Designing an antibody Fv against RelE

How can antibody loops grip a surface that is part oily and part charged? This site on the bacterial translation repressor RelE mixes hydrophobic side chains with acidic and basic ones, mostly on helices. A binder has to cover the former without stranding the latter away from water or a polar partner. All structures and outcomes here come from computer modelling, not experiment.

Target: MSYTVVLTNPAKKQIRKLPRSVQEQIIFMLEGLSEDPRPYHSTKLVGHQTAWRIKVGQYRVIYDIFDAELVVSVVRAAHRREVYR

Starting Fv: VH: EVQLQESGPGLAKPSQTLSLTCSVTGSSITIDRWNWIRKFPGNKLEYMGYISDSGRTYYNPSLKSQISITRDTSKNHYYLQLNSVTTEDTATYYCARRGGGRVTIDVWGTGTTVTVSS VL: DIVLTQSPASLPVSLGQRATISCRASKSLEYYGFYPLHWYQQKPGQPPKPLIYLASILASGVPARFSGSGSGTDFTLNIHPVEEEDAATYYCQHRFNGDTTFGGGTKLEIK

This is the structural model for those sequences.
């Protein structure tokens, strides 16, 4: 079962500002989410019904999983100091 | 340093099963993705498939009825089998790694040439 | 399934000049503002090596005379100035969602 991975406009803009090596790692990780939206190193965010997080070095990628629609929506990507603002 | 080395028969006859070995040093094959790619006479590349860190496989649909990729984690080897070969399977075969976090196939073996002829 | 068509198939070029290699995809490779289209260089007697990833980002250790550009279906690898060591075959490659394909290759020859 394959998920469609989409990026919100804010997430696209945030990713484009990151160091290029981090952009590569995020694209690699996004490909994996279409096959498995809950990989071993992902973390469900407490207090959220659909929100999950993956760490990429010092950076965090926040996404929502909608299992009924088979959609993963990437909503935020930022340095760990900024991602929860 | 990660190194990959292909080995195989050099020569195969039509209708035989081609079996190739990739010997991997400098990294465990239980991490990353491990690919097979071939280059035909005339320099065209064809992606054949991979075996993943967990042992799951992907095969190019054009080869799906012929191809099998397996591994032996204790030897740190992975393998290509290609059934019912024809002269059109004459190529240089590469094993290659896609490293974790990479979008390219970043480390390649030196290649082994297999000629399929009567 | 995506087909990548490279042109030209053979590209003779003089030292110091610009080489321009095209890769055209059968449909848009756009993935939310990114293009997972990559370039490889294969020198004679050597395996391929990554040159450019995500259309425009140089792989580690690749000289600045290499550059990549493009969007949608049309992508370009540029080499300027061409040096003798650049004699090689260049391949574009697309990979996303398990769909992996290479272009037909462009052989760069120094004349």
């Amino acid at each position: 079962m394959s998920y469609t991975v989409v990026l919100t406009n804010p997430a696209k803009k945030q990713i484009r500002k990151l160091p290029r090596s981090v952009q590569e790692q995020i694209i690699f990780m996004l490909e994996g989410l279409s096959e498995d939206p809950r990989p071993y190193h992902s973390t469900k965010l407490v207090g959220h019904q659909t929100a999950w997080r993956i760490k990429v070095g010092q950076y965090r990628v926040i996404y929502d999983i909608f299992d009924a629609e088979l959609v993963v929506s990437v909503v935020r990507a930022a340095h760990r100091r900024e991602v929860y603002r | 340093e990660v190194q990959l080395q292909e080995s195989g028969p050099g020569l195969a006859k039509p209708s035989q099963t081609l079996s190739l070995t990739c010997s991997v040093t400098g990294s465990s094959i239980t991490i990353d993705r491990w690919n097979w790619i071939r280059k035909f006479p005339g320099n065209k590349l064809e992606y054949m498939g991979y075996i993943s860190d967990s042992g799951r496989t992907y095969y190019n649909p054009s080869l799906k009825s012929q191809i099998s990729i397996t591994r032996d984690t204790s030897k740190n080897h992975y393998y290509l089998q290609l059934n019912s070969v024809t002269t059109e399977d004459t190529a240089t075969y590469y094993c290659a790694r896609r490293g974790g976090g990479r979008v390219t196939i970043d480390v390649w073996g030196t290649g082994t040439t297999v000629t399929v002829s009567s | 399934d995506i087909v990548l068509t490279q042109s030209p198939a053979s590209l003779p070029v003089s030292l110091g000049q610009r080489a321009t290699i095209s890769c055209r995809a059968s449909k848009s490779l756009e993935y939310y503002g990114f293009y997972p289209l990559h370039w490889y260089q294969q020198k004679p007697g050597q395996p391929p090596k990554p040159l450019i990833y995500l259309a425009s980002i140089l792989a580690s250790g690749v000289p600045a005379r290499f550059s990549g550009s493009g969007s949608g279906t049309d992508f370009t690898l540029n080499i300027h100035p061409v040096e003798e060591e650049d004699a090689a075959t260049y391949y574009c490659q697309h990979r996303f969602n398990g769909d992996t394909t290479f272009g037909g290759g462009t052989k760069l020859e120094i004349k």

H: and L: mark the binder's heavy and light chains, each numbered sequentially, and unprefixed residues belong to RelE. The starting Fv has no reliably modelled position on the target.

What happens when H:Gly100→His and H:Arg102→Phe in CDR-H3 join L:Phe34→Ile in CDR-L1 and L:Arg95→Leu in CDR-L3? The mutant comes out behind the start in the prediction and is dropped. Neither design docks convincingly, so contacts cannot say why.

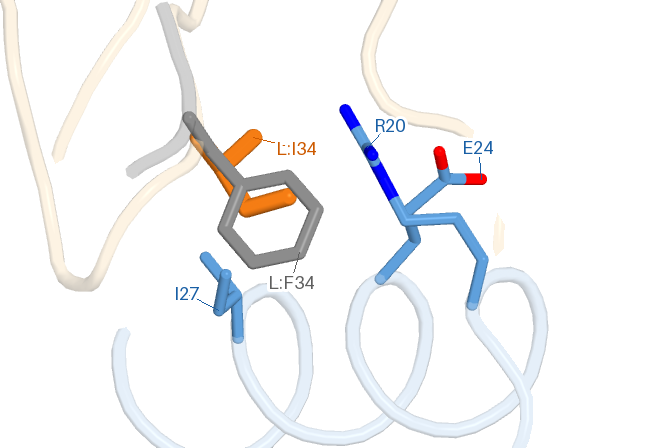
L:Phe34→Ile near Arg20, Glu24 and Ile27, with the old binder overlaid on the new pose, the old side chain gray, the new one orange and target residues blue. Dashes in these pictures mark polar contacts in a single prediction; some don't hold up in repeat predictions, and the text doesn't count them.

How does L:Tyr32→Ile in CDR-L1 fare with the framework substitution L:Tyr53→Asp? Predicted binding is about the same. The pose remains uncertain, and the starting design stays.

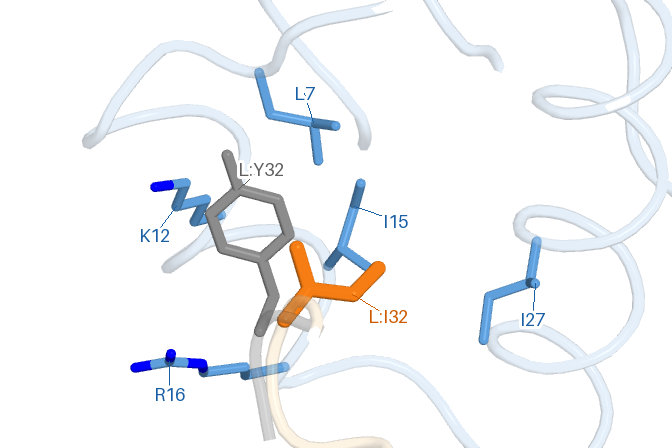
L:Tyr32→Ile near Leu7, Ile15 and Ile27, with the old binder overlaid on the new pose.

What of H:Gly100→Ser with L:Gly98→Lys in CDR-L3? The pair is predicted to strengthen binding and becomes the best design so far. A credible pose appears, with the serine grazing Phe28 and the lysine grazing Glu35. Replacing glycines may steady the loops, and lysine suits an acidic neighbour, but neither substitution can be credited alone.

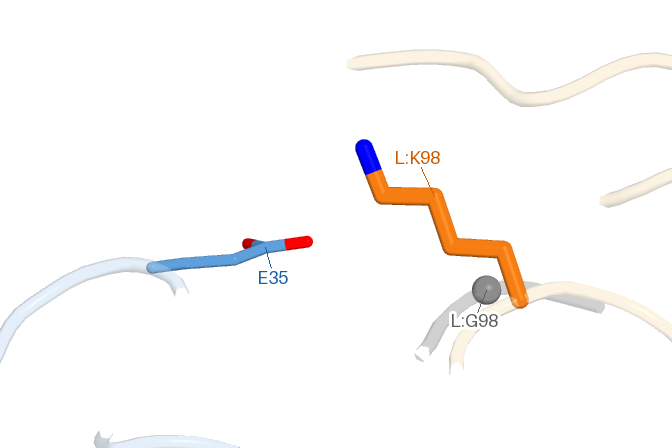
L:Gly98→Lys beside Glu35.

What does L:Ile57→Asn do in CDR-L2? It comes out ahead in the prediction and is kept. Isoleucine rests against Arg20, whereas asparagine only brushes it, and L:Tyr53 loses a hydrogen bond to Glu24. The thinner contacts do not explain the gain, though a polar amide may suit arginine's surroundings better.

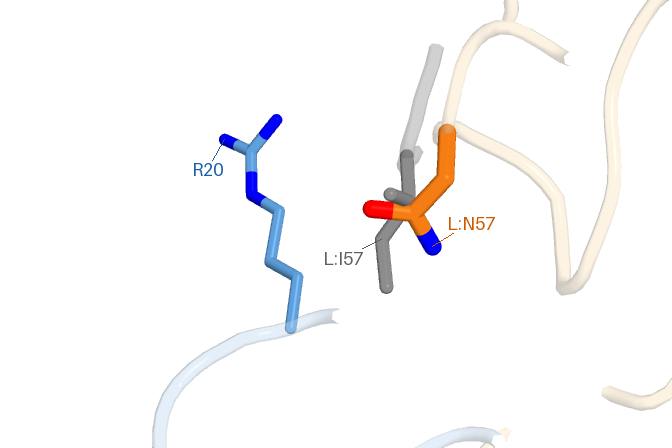
L:Ile57→Asn beside Arg20.

What follows from L:Tyr32→Phe? Predicted binding weakens, so tyrosine stays. Both rings lie against Val5, Leu7 and Leu30, but phenylalanine lacks the hydroxyl that hydrogen-bonds to the Val5 backbone. That loss plausibly costs something here, despite new contacts from H:Tyr50 to Glu35 and L:Asn57 to Arg20.

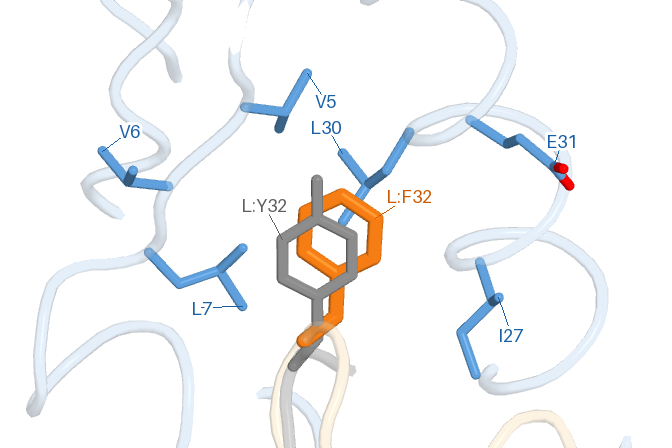
L:Tyr32→Phe among Val5, Leu7 and Leu30.

And if L:Tyr31→Glu accompanies L:Tyr32→Phe? This mutant comes out ahead in the prediction, and both substitutions carry forward. The Val5 hydrogen bond again disappears, as does one from the L:Gly33 backbone to Arg16, but the ring now also reaches Ile27, and L:Phe96 meets Glu31. Comparison with the previous mutant points to L:Glu31 as the difference. Neither residue at that position holds a steady target contact, so the effect is presumably indirect, perhaps through loop shape or charge.

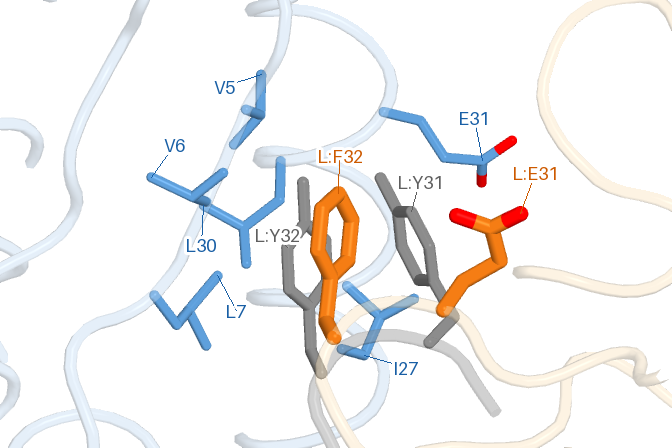
L:Tyr31→Glu and L:Tyr32→Phe, with Val5, Leu7, Ile27 and Leu30.

How do H:Ser100→Thr and L:Phe34→Leu compare with the best design so far? They come out level in the prediction and are not adopted. Threonine sits more fully against Phe28, while leucine keeps phenylalanine's contacts with Ile15, Gln23 and Ile27 and adds Arg16. L:Glu30 gains a salt bridge to Arg16, but contacts with Ile27 and Glu31 are lost elsewhere, so gains and losses may cancel.

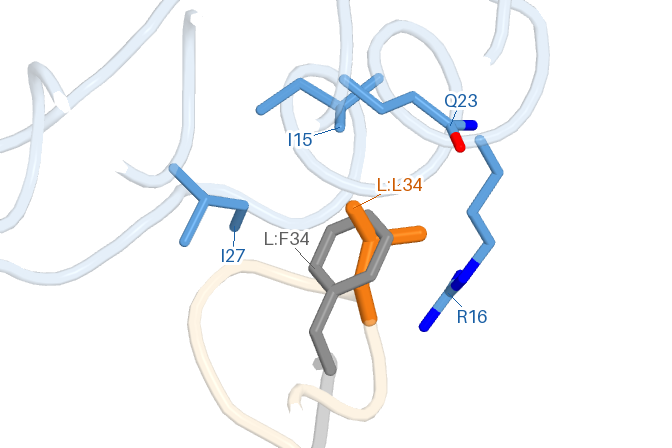
L:Phe34→Leu among Ile15, Arg16, Gln23 and Ile27.

What about H:Arg98→Phe in CDR-H3 with L:Phe32→Met? They are predicted to weaken binding greatly and are discarded. H:Phe98 still touches Phe28 but brings an uncharged ring up to Glu31, which now pairs with H:Arg33. Methionine loses Val5, L:Phe34 leaves Ile15, and both H:Arg102 and the H:Val103 backbone lose their bonds to Glu24. Either substitution could be behind this widespread loosening.

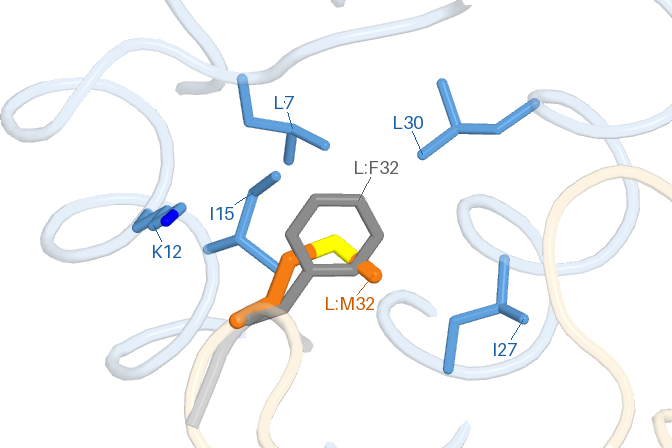
L:Phe32→Met near Leu7, Ile27 and Leu30, with the old binder overlaid on the new pose.

Where do L:Phe32→Leu and L:Tyr53→His lead? The mutant falls far behind in the prediction and is set aside. The old rings cover the Val5, Leu7, Ile27 and Leu30 patch and Glu24, respectively, and without them no dependable pose remains. Leucine may fill that patch poorly, although histidine could also be responsible.

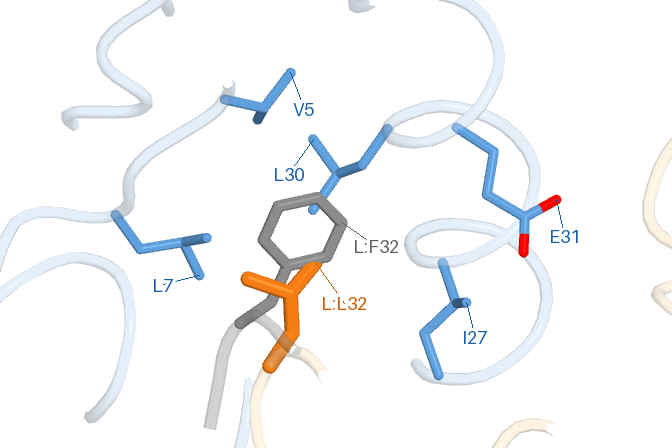
L:Phe32→Leu with Val5, Leu7, Ile27 and Leu30.

What is the effect of L:Asn97→Ile in CDR-L3? It is predicted to weaken binding, so asparagine remains. The backbone hydrogen bond to Glu31 survives, isoleucine adds contact with Glu35, and H:Arg33 gains a salt bridge there. These additions do not account for the decline, though an oily side chain between two glutamates may be costly in this design.

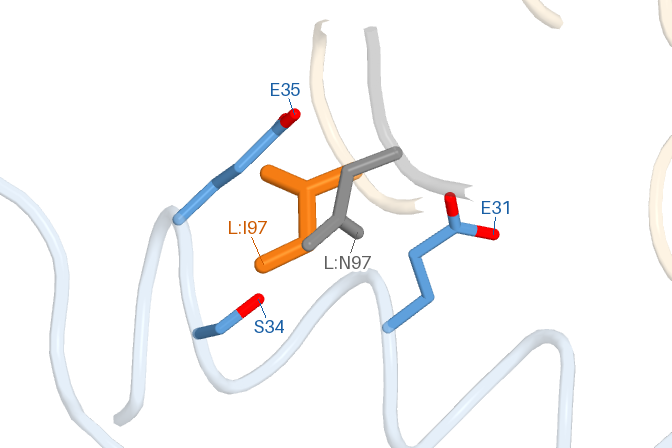
L:Asn97→Ile near Glu31, Ser34 and Glu35.

How does the design respond to L:Leu54→Asn in CDR-L2? Predicted binding weakens sharply, and leucine is retained. It lies against Ile27, and with the similarly sized but polar asparagine the model can no longer place the Fv reliably. This single substitution suggests that hydrophobic cover here matters greatly.

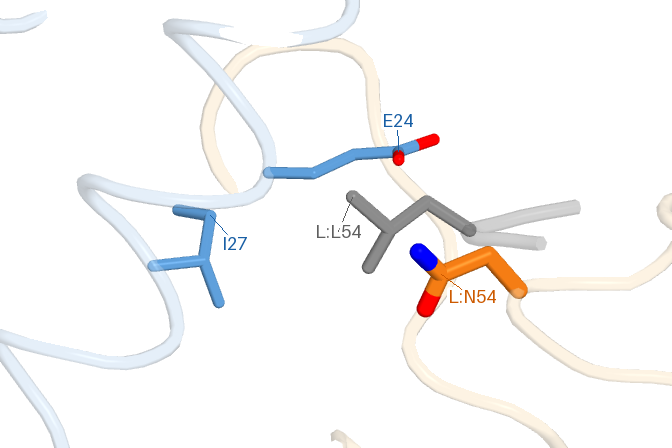
L:Leu54→Asn near Glu24 and Ile27.

What does L:Pro36→Met bring to CDR-L1? The mutant comes out ahead in the prediction and becomes the best design so far. Proline makes no lasting target contact, whereas the longer methionine reaches Ile27, and the L:Gly33 backbone regains its bond to Arg16. Fuller burial of Ile27 is a likely reason, though removing proline may also relax the loop.

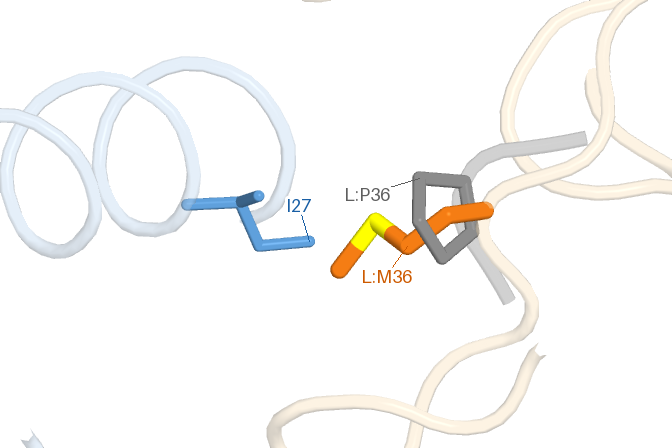
L:Pro36→Met beside Ile27.

What results from combining H:Ser52→Asp in CDR-H2, H:Thr104→Met in CDR-H3, L:Phe32→Trp and L:Asn97→Ile? The set is predicted to strengthen binding, and all four carry forward. Tryptophan spans Val5, Leu7, Ile27, Leu30 and Glu31 and restores a hydrogen bond to the Val5 backbone, offering both a broad ring and a donor. H:Asp52, like the serine, has no steady contact, while H:Met104 newly skims Glu24. L:Ile97 gives up the backbone bond to Glu31 and only brushes Glu31 and Ser34. Tryptophan is an appealing explanation, but its share is not isolated, and the isoleucine may merely be tolerated.

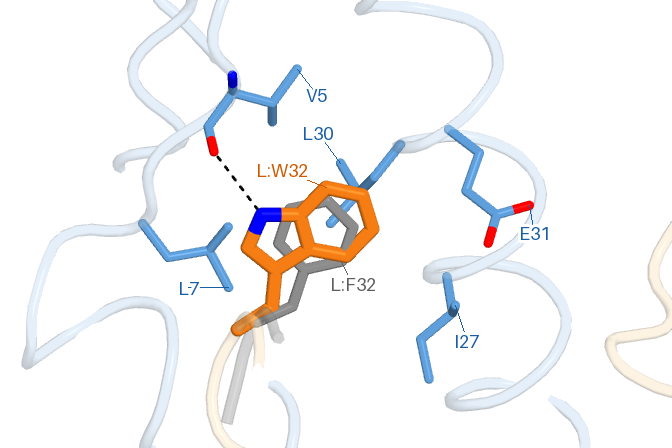
L:Phe32→Trp among Val5, Leu7, Ile27, Leu30 and Glu31.

What changes with L:Arg95→Tyr? Predicted binding holds about steady, and arginine stays. It has no persistent target contact and tyrosine only grazes Glu31, which suggests a peripheral position.

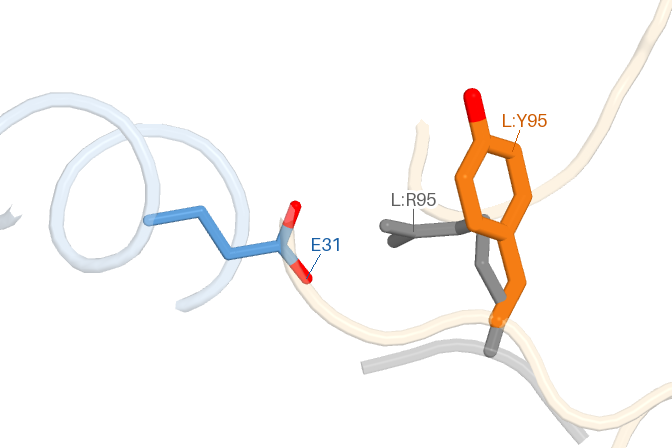
L:Arg95→Tyr near Glu31.

How does H:Arg33→Asn in CDR-H1 fare with H:Arg102→Gly? The prediction is essentially a tie, so neither is kept. Position H:33 makes no steady contact with either side chain. Glycine forfeits the salt bridge to Glu24, but new backbone hydrogen bonds from H:Gly101 to Gln25 and L:Ile97 to Glu31 may compensate.

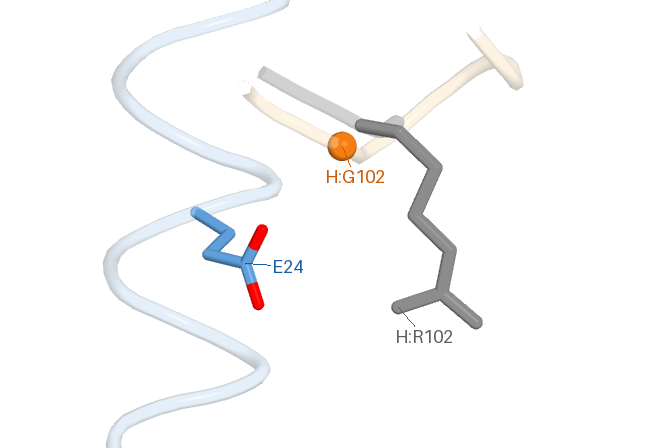
H:Arg102→Gly beside Glu24.

The best design overall is the mutant that introduces L:Trp32, which comes out far ahead of the start in the prediction and has a confidently modelled interface. It carries H:Asp52, H:Ser100, H:Met104, L:Glu31, L:Trp32, L:Met36, L:Asn57, L:Ile97 and L:Lys98.

Final Fv: VH: EVQLQESGPGLAKPSQTLSLTCSVTGSSITIDRWNWIRKFPGNKLEYMGYIDDSGRTYYNPSLKSQISITRDTSKNHYYLQLNSVTTEDTATYYCARRGSGRVMIDVWGTGTTVTVSS VL: DIVLTQSPASLPVSLGQRATISCRASKSLEEWGFYMLHWYQQKPGQPPKPLIYLASNLASGVPARFSGSGSGTDFTLNIHPVEEEDAATYYCQHRFIKDTTFGGGTKLEIK

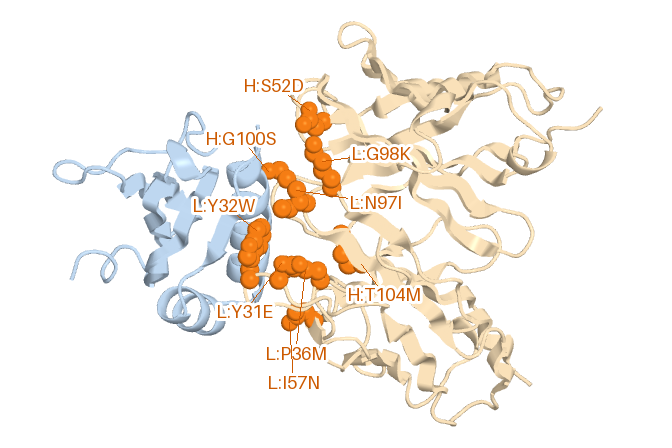
The final complex, with RelE pale blue, the binder pale orange and side chains that differ from the start as orange spheres.

The predictions favor hydrophobic cover for Ile27, supplied by L:Leu54, L:Met36, L:Phe34 and H:Val103. They also favor an aromatic at L:32 over Val5, Leu7 and Leu30, where a donor for the Val5 backbone appears useful but not essential. Around this core, H:Arg98 lies on Phe28 and pairs with Glu31, H:Ser100 also meets Phe28, and polar L:Asn57 hydrogen-bonds to Arg20. Glu24 is held by L:Tyr53, the H:Val103 backbone and H:Arg102, whose salt bridge seems replaceable.

The clearest thing to avoid is a polar replacement such as asparagine at L:54. Methionine or leucine at L:32 and the loss of H:Arg98 or L:Tyr53 also deserve caution, although these are tested only alongside other substitutions. Extra contacts at the acidic edge near Glu31 and Glu35 do not by themselves improve predicted binding.